# Substitutions in a minibinder against a WYL domain-containing protein

The target was a WYL domain-containing protein from *Mesobacillus maritimus*.

Target sequence: MKSILLKALRDKQPLQMIYLDSKQQFTHRKIIPYALSGNTLKGYCYLRKQIRLFKVDNILSITPDCDAIQSRHIHKKLG

Starting binder: GEEEVTIRFSAGGKRISFTYLAPESESREPILFAKLLKALPRYPEERFTDEVIDEILSFFKKVTEGEEGVVFNYDNVKKVLRRIFKSQ

In silico complex, binder last:
């Protein structure tokens, strides 16, 4: 998992993740990763619309987010 | 538009919720994780032993093992399930 995070940080690759939050609730989130330091991932969280800190030990799944390709398949006049 | 969807249920004496974005989700990971959560037995807390947690994890590995491009951290899944169901 750490190598996936390091690659995404280098490439500014948006990610999807499944995360256990501090209220012990599971969430599926889209994020833009900014930094990784020890067990802490810093990133923009689309769900909360703000920069958040994530504990790596609470990340259950992480994969690339390919929404840019899907957005191009939607008619461009939407803006 | 994308909307939040929340599934909720009780297992092991705990209230479990999972929130994900729909209908945009073409990702298999939230569907597979929801399947794991729905497969949790509706046992009371004292019946959620380490053996039950290991069986749930084994089921999840079996379900996800054949999915191309799907990435789960099974060690973290195990730790999280133990934290939820084995905590006071």
């Amino acid at each position: 998992m750490k190598s996936i995070l390091l690659k995404a940080l280098r490439d500014k690759q948006p990610l999807q993740m499944i995360y256990l939050d501090s209220k012990q609730q599971f969430t599926h989130r889209k994020i833009i990763p900014y930094a990784l330091s020890g067990n802490t991932l810093k990133g923009y969280c689309y769900l909360r619309k703000q920069i958040r800190l994530f504990k790596v030990d609470n990340i259950l799944s992480i994969t690339p987010d390919c929404d840019a390709i899907q957005s191009r398949h939607i008619h461009k006049k939407l803006g | 538009g994308e909307e939040e969807v929340t599934i909720r249920f009780s297992a092991g004496g705990k209230r479990i919720s999972f929130t994900y974005l729909a209908p945009e989700s073409e990702s298999r990971e939230p569907i597979l994780f929801a399947k794991l959560l729905k497969a949790l037995p509706r046992y009371p807390e004292e019946r959620f032993t380490d053996e039950v947690i290991d069986e749930i994890l084994s089921f999840f590995k079996k379900v996800t093992e054949g999915e191309e491009g799907v990435v789960f951290n099974y060690d973290n899944v195990k730790k999280v399930l133990r934290r939820i169901f084995k905590s006071q």

All structures and binding outcomes described here were computed rather than measured.

## Round 1: A34→F/V71→Y

Binder A34, in helix 1, had no steady contact, while V71, in strand 3, hydrogen-bonded through its backbone to target S61. Predicted binding improved over the starting design, and both substitutions were kept. F34 made no lasting contact, but Y71 packed against target I4 and paired backbones with I62, possibly securing the strand.

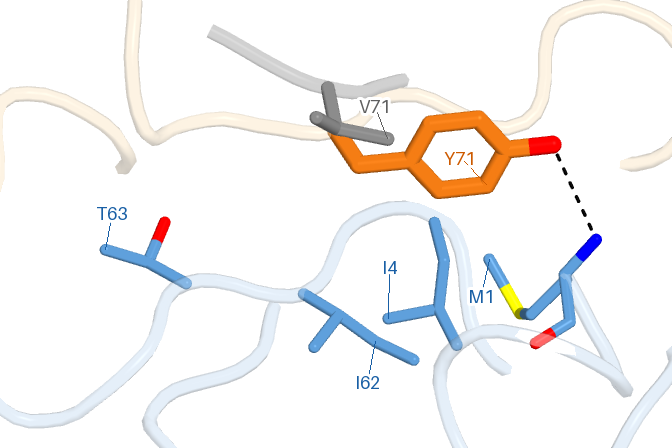
V71→Y near target M1, I4, I62 and T63, with the old side chain gray, the new one orange and target residues blue. Dashes in these pictures mark polar contacts in a single prediction; the description keeps to bonds found in a majority of the models.

## Round 2: E29→Y/V70→N/N73→W

Binder E29, in helix 1, hydrogen-bonded to target M17, H28 and S61–T63. V70 grazed target I62 and T63, and N73 paired backbones with target L60. The variant was predicted to be a far inferior binder and was discarded. The pose shifted, and although W73 found hydrophobic partners, Y29 lost every contact, perhaps being too bulky for its site.

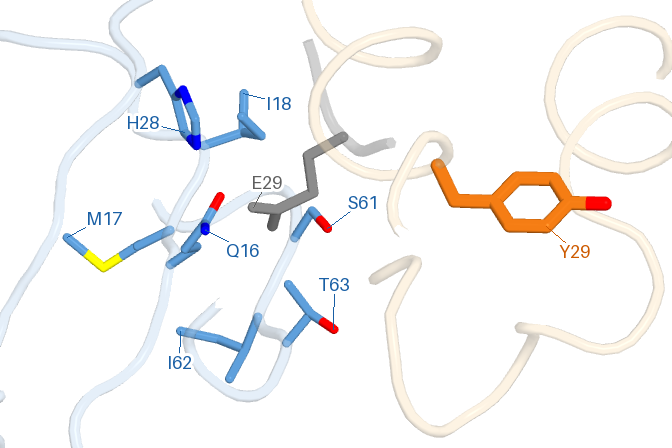
E29→Y with target M17, H28, S61 and I62.

## Round 3: E4→L/F33→Y/R83→P

Binder E4, in strand 1, formed a salt bridge with target R48. F33, in helix 1, packed against target I18, F26 and L60, and R83 hydrogen-bonded to target N58. The computed consequence was a large loss of binding, and the variant was dropped. All three positions disengaged as the pose shifted. Lost charge pairing, a hydroxyl on a hydrophobic patch and proline in helix 3 could each have contributed.

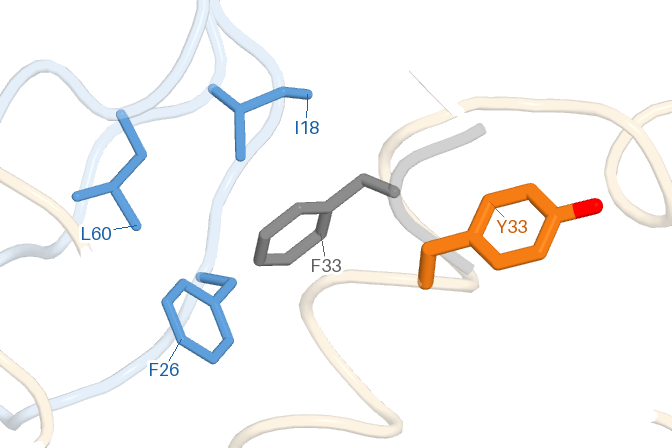
F33→Y with target I18, F26 and L60.

## Round 4: P30→F/I31→Y/V77→I/V80→A

In binder helix 1, P30 touched target H28 and I31 had no steady partner. In helix 3, V77 and V80 met target L60, with V80 also reaching L20 and F26. The modelled target was engaged better than by the best design so far, and all four substitutions were kept. F30 retained target H28, Y31 stayed free, and I77 and A80 touched only target L60. Closer packing was possible, but the contacts did not clearly explain the gain.

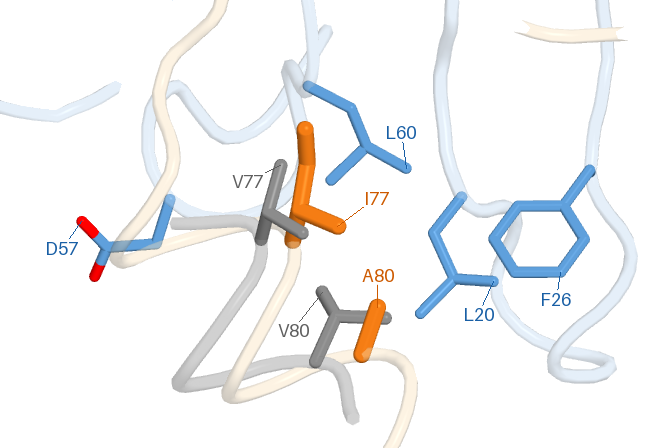
V77→I/V80→A with target L20, F26, D57 and L60.

## Round 5: F72→N/I84→H

Binder F72, in strand 3, rested on target S61, and I84, in helix 3, on target F26. The predicted interaction was far weaker, so neither substitution was retained. In a different pose, N72 hydrogen-bonded to target S61 and H84 had no partner. The polar replacements may have removed packing that positioned the binder.

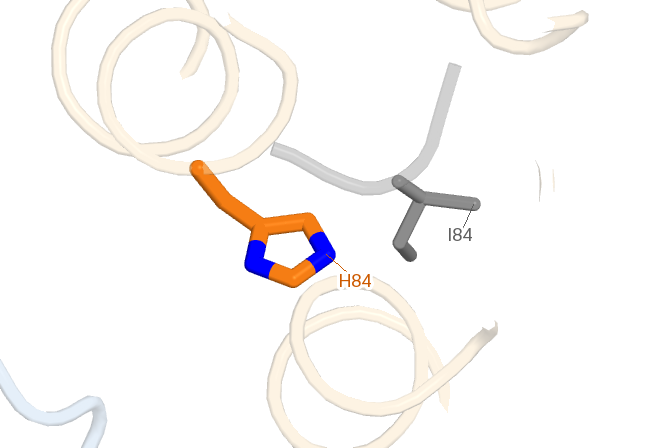
I84→H, with the old binder overlaid on the new pose and no target residue close enough to draw.

## Round 6: E29→L/Y71→V/N73→D

Binder E29 hydrogen-bonded to target H28, S61 and I62, while Y71 and N73 paired backbones with target I62 and L60. These substitutions probably made little difference to predicted binding and were not adopted. V71 and D73 preserved the pairing, which needs no particular side chain. L29 packed broadly, including against target M17 and I18, perhaps offsetting the lost hydrogen bonds.

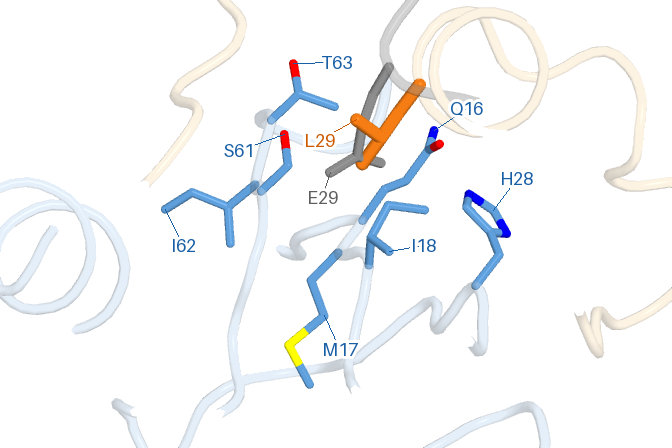
E29→L with target M17, I18, H28 and S61.

## Round 7: E2→S/E4→I

Binder E2, in a loop, had no steady contact, whereas E4 met target L47 and R48. The variant was expected to bind less avidly and was set aside. Neither new residue held the target, making the lost salt bridge a plausible cause.

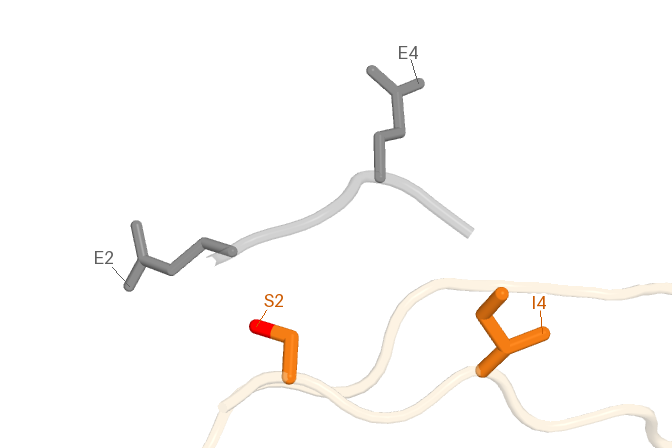
E2→S/E4→I, with the old binder overlaid on the new pose and no target residue close enough to draw.

## Round 8: F18→M/F33→L/V70→M/N76→L

Binder F18, in strand 2, contacted target I18 and F26–H28, a patch partly shared with F33. V70 was peripheral, and N76, in helix 3, hydrogen-bonded to the backbone of target V56, D57 and I59. Modelling gave an inferior binder, which was discarded. M18 kept only target F26, L33 lost target L60, and M70 had no partner. L76 could not form the hydrogen bonds, so both packing and polar anchoring apparently suffered.

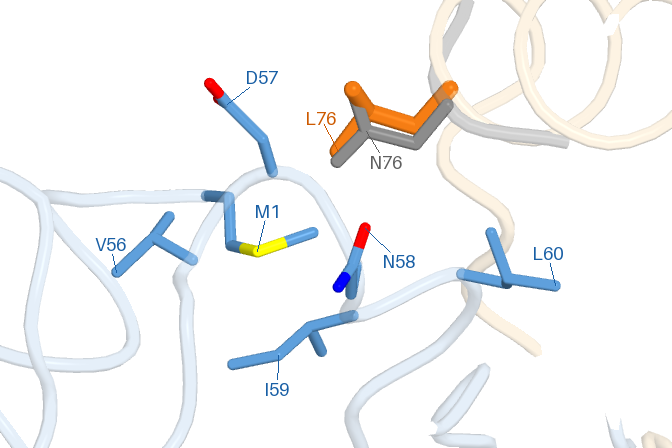
N76→L with target V56, D57, N58 and I59.

## Round 9: L21→E/E29→Q/A80→W/I84→Q

Binder L21, in strand 2, packed against target Y46 and L47, and E29 bonded to target H28 and S61. A80 and I84 touched target L60 and F26, respectively. A large loss in complex formation was predicted, and the variant was dropped. Q29 kept both bonds, but E21 lost target Y46, Q84 left target F26, and W80 moved to target L20 and F26. Disturbed hydrophobic packing was a likely cause.

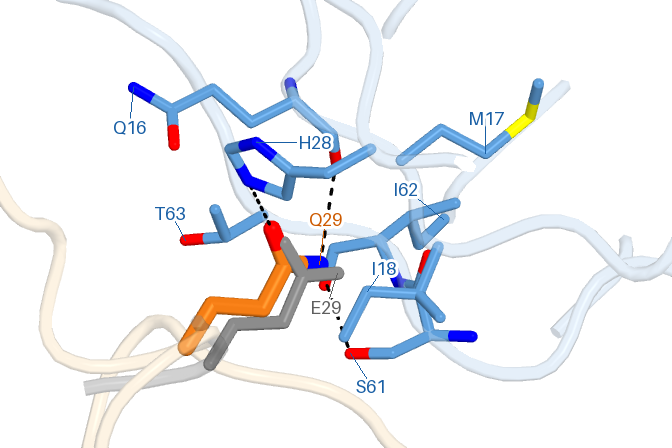
E29→Q with target Q16, I18, H28 and S61.

## Round 10: F30→I/L37→Y/N73→I

Binder F30, L37 and N73 packed against target H28, F26 and M1, respectively. The target was engaged far worse in the prediction, and nothing was carried forward. I30 traded target H28 for I18, Y37 added a hydrogen bond to target Q24, and I73 spread across target I59–I62. These contacts did not explain the decline.

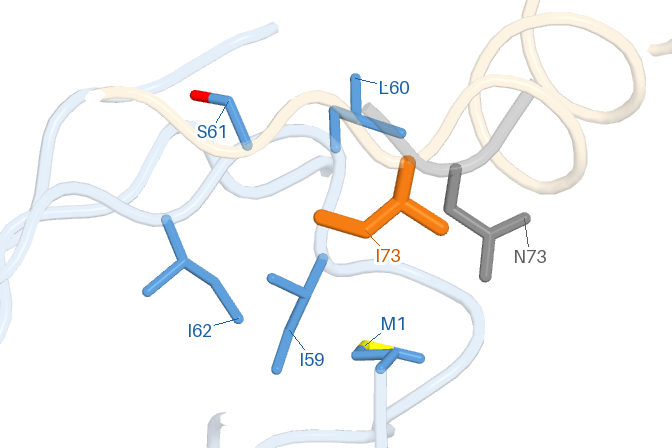
N73→I with target M1 and I59–I62.

## Round 11: P41→K/V70→P/S87→E

Binder P41, in helix 1, and S87, near the C terminus, lacked steady contacts, while V70 brushed target I62 and T63. The computed interaction was stronger than that of the best design so far, and all three substitutions were kept. Their contacts were unchanged, although binder S17 gained a hydrogen bond to target Q25 and binder F33 lost target L60. Removing a helical proline and stiffening the loop before strand 3 may have steadied the fold.

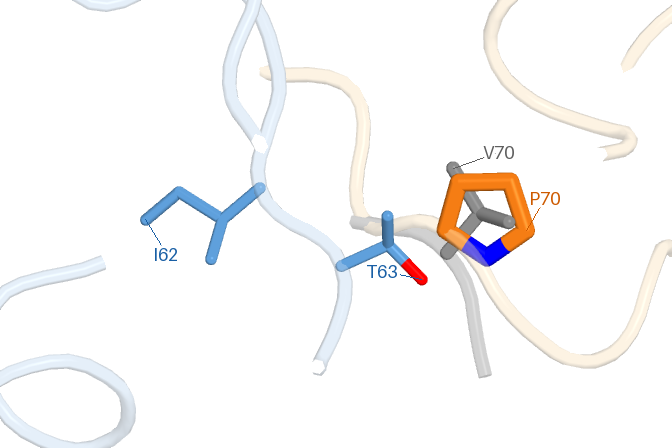
V70→P with target I62 and T63.

## Round 12: F18→I/F33→L

Binder F18 and F33 both covered target I18 and F26. The substitutions probably impaired predicted binding severely and were rejected. No reliable pose emerged, suggesting that smaller aliphatic side chains could not replace this pair of rings.

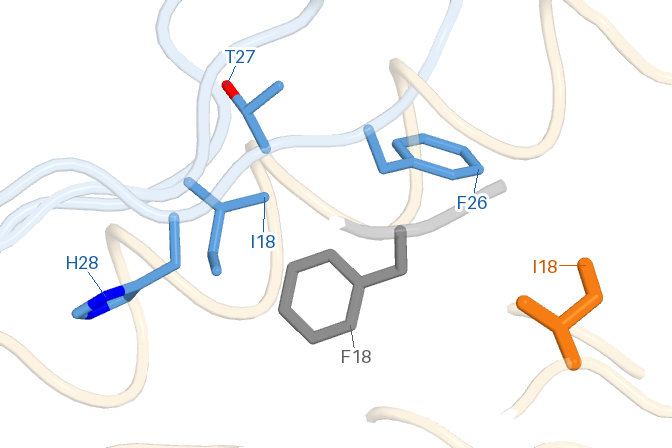
F18→I, overlaid on the earlier design's pose, with target I18, F26, T27 and H28.

## Round 13: S17→D/F33→A/I84→V

Binder S17 hydrogen-bonded to target Q25 and paired backbones with F26, against which binder F33 and I84 packed. The variant was expected to bind far less avidly and was discarded. V84 retained target F26 in a shifted pose, but D17 and A33 disengaged, plausibly undermining both strand pairing and hydrophobic cover.

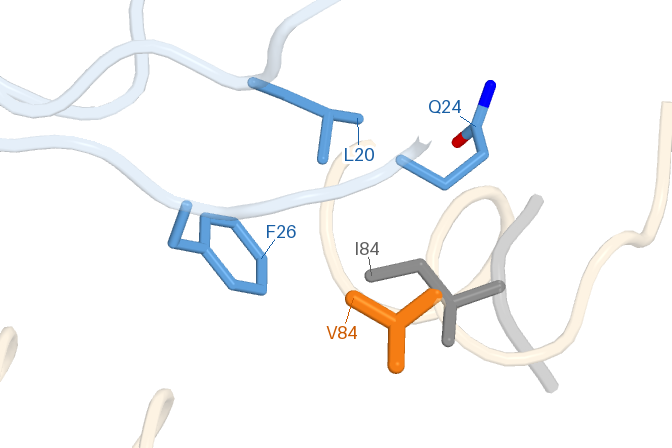
I84→V with target L20, Q24 and F26.

## Round 14: E4→Q/E29→Q/F33→K/A80→T

Binder E4 paired with target R48, E29 with target H28 and S61, F33 with target I18 and F26, and A80 with target L60. The predicted binder was far inferior and was not kept. No pose could be assigned confidently. The lost salt bridge and a charge on the hydrophobic patch were both possible causes.

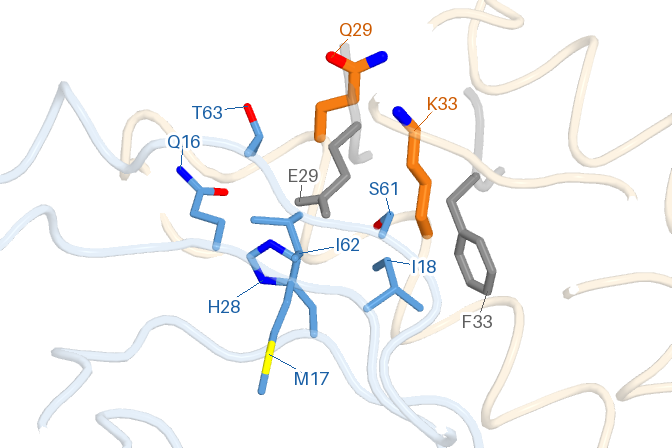
E29→Q/F33→K, overlaid on the earlier design's pose, with target M17, I18, H28 and S61.

## Round 15: E4→R/L21→D/F33→V

Binder E4 and L21 shared target L47 and reached R48 and Y46, respectively, while F33 covered target I18 and F26. The computed effect was a large loss, and the variant was dropped. The pose shifted, R4 and D21 lost contact, and V33 kept only target I18. Repulsion from target R48 may have compounded the reduced packing.

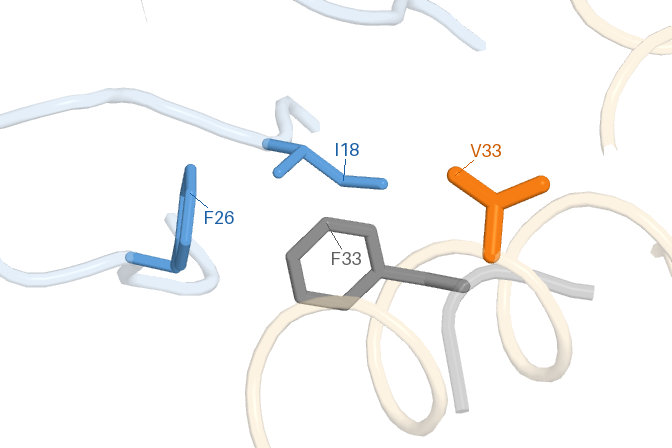
F33→V with target I18 and F26.

## Round 16: E4→W/T19→V/N76→Y

Binder E4 paired with target R48, T19 with the backbone of target F26 and H28, and N76 with the backbone of target V56, D57 and I59. Modelled engagement was worse than with the best design so far, which stood. V19 preserved its pairing, W4 packed against target L47 and R48, and Y76 bonded only to target D57. Aromatic bulk apparently did not replace the lost polar interactions.

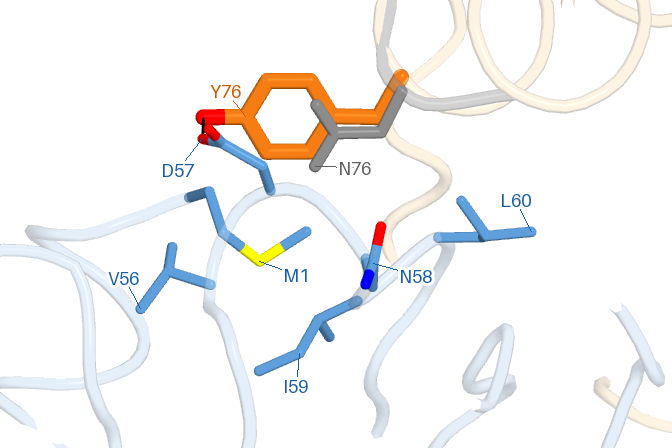
N76→Y with target V56, D57, N58 and I59.

## Round 17: E29→N/L40→F/N76→Q/I84→V

Binder E29 and N76 anchored hydrogen-bond networks around target S61 and D57, while L40 grazed target F26 and I84 packed against it. The predicted interaction was far weaker, and the variant was discarded. In a shifted pose, V84 still packed, N29 and F40 had no partners, and Q76 lost its hydrogen bonds. Both networks may depend on side-chain length.

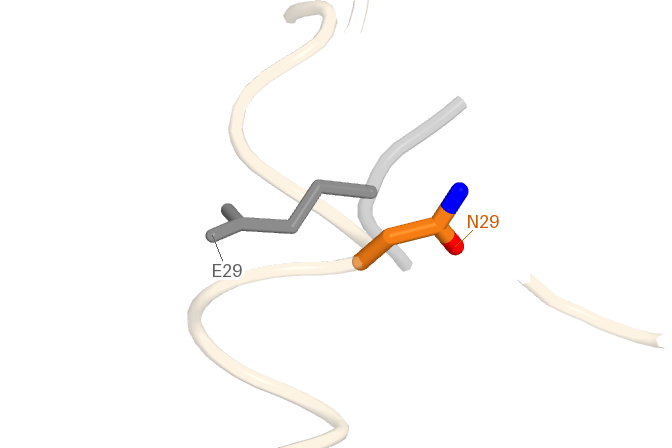
E29→N, with the old binder overlaid on the new pose and no target residue close enough to draw.

## Final design and target preferences

The best design combined rounds 1, 4 and 11. It was predicted to bind far better than the starting design, with a confidently modelled interface.

Final binder: GEEEVTIRFSAGGKRISFTYLAPESESREFYLFFKLLKALKRYPEERFTDEVIDEILSFFKKVTEGEEGPYFNYDNIKKALRRIFKEQ

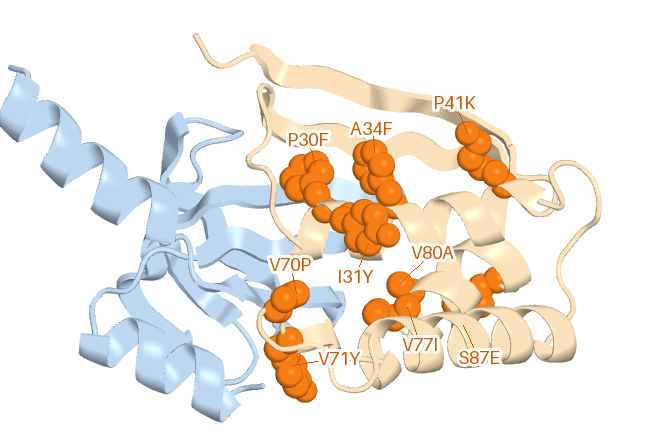
The final complex, with the target pale blue, the binder pale orange and side chains that differ from the start as orange spheres.

No substitution was tested alone, so preferences at single positions remain inferences. The predictions favored backbone pairing on two fronts: binder S17 and T19 with target F26 and H28, and binder Y71 and N73 with target I62 and L60. They favored aromatic F18 and F33 over target I18 and F26, supported on F26 by hydrophobic binder I16, L37 and I84. Binder I77 and small A80 suited target L60, as did binder L21 for target Y46 and L47.

The favored polar anchors were binder E4 for target R48 and binder N76 for the backbone of target V56, D57 and I59. Binder E29 suited target H28 and S61, although leucine was tolerated in one combination. The predictions disfavored variants that replaced F33, E4 or N76, put polar residues at binder positions 21 or 84, or placed large hydrophobic residues at binder position 73.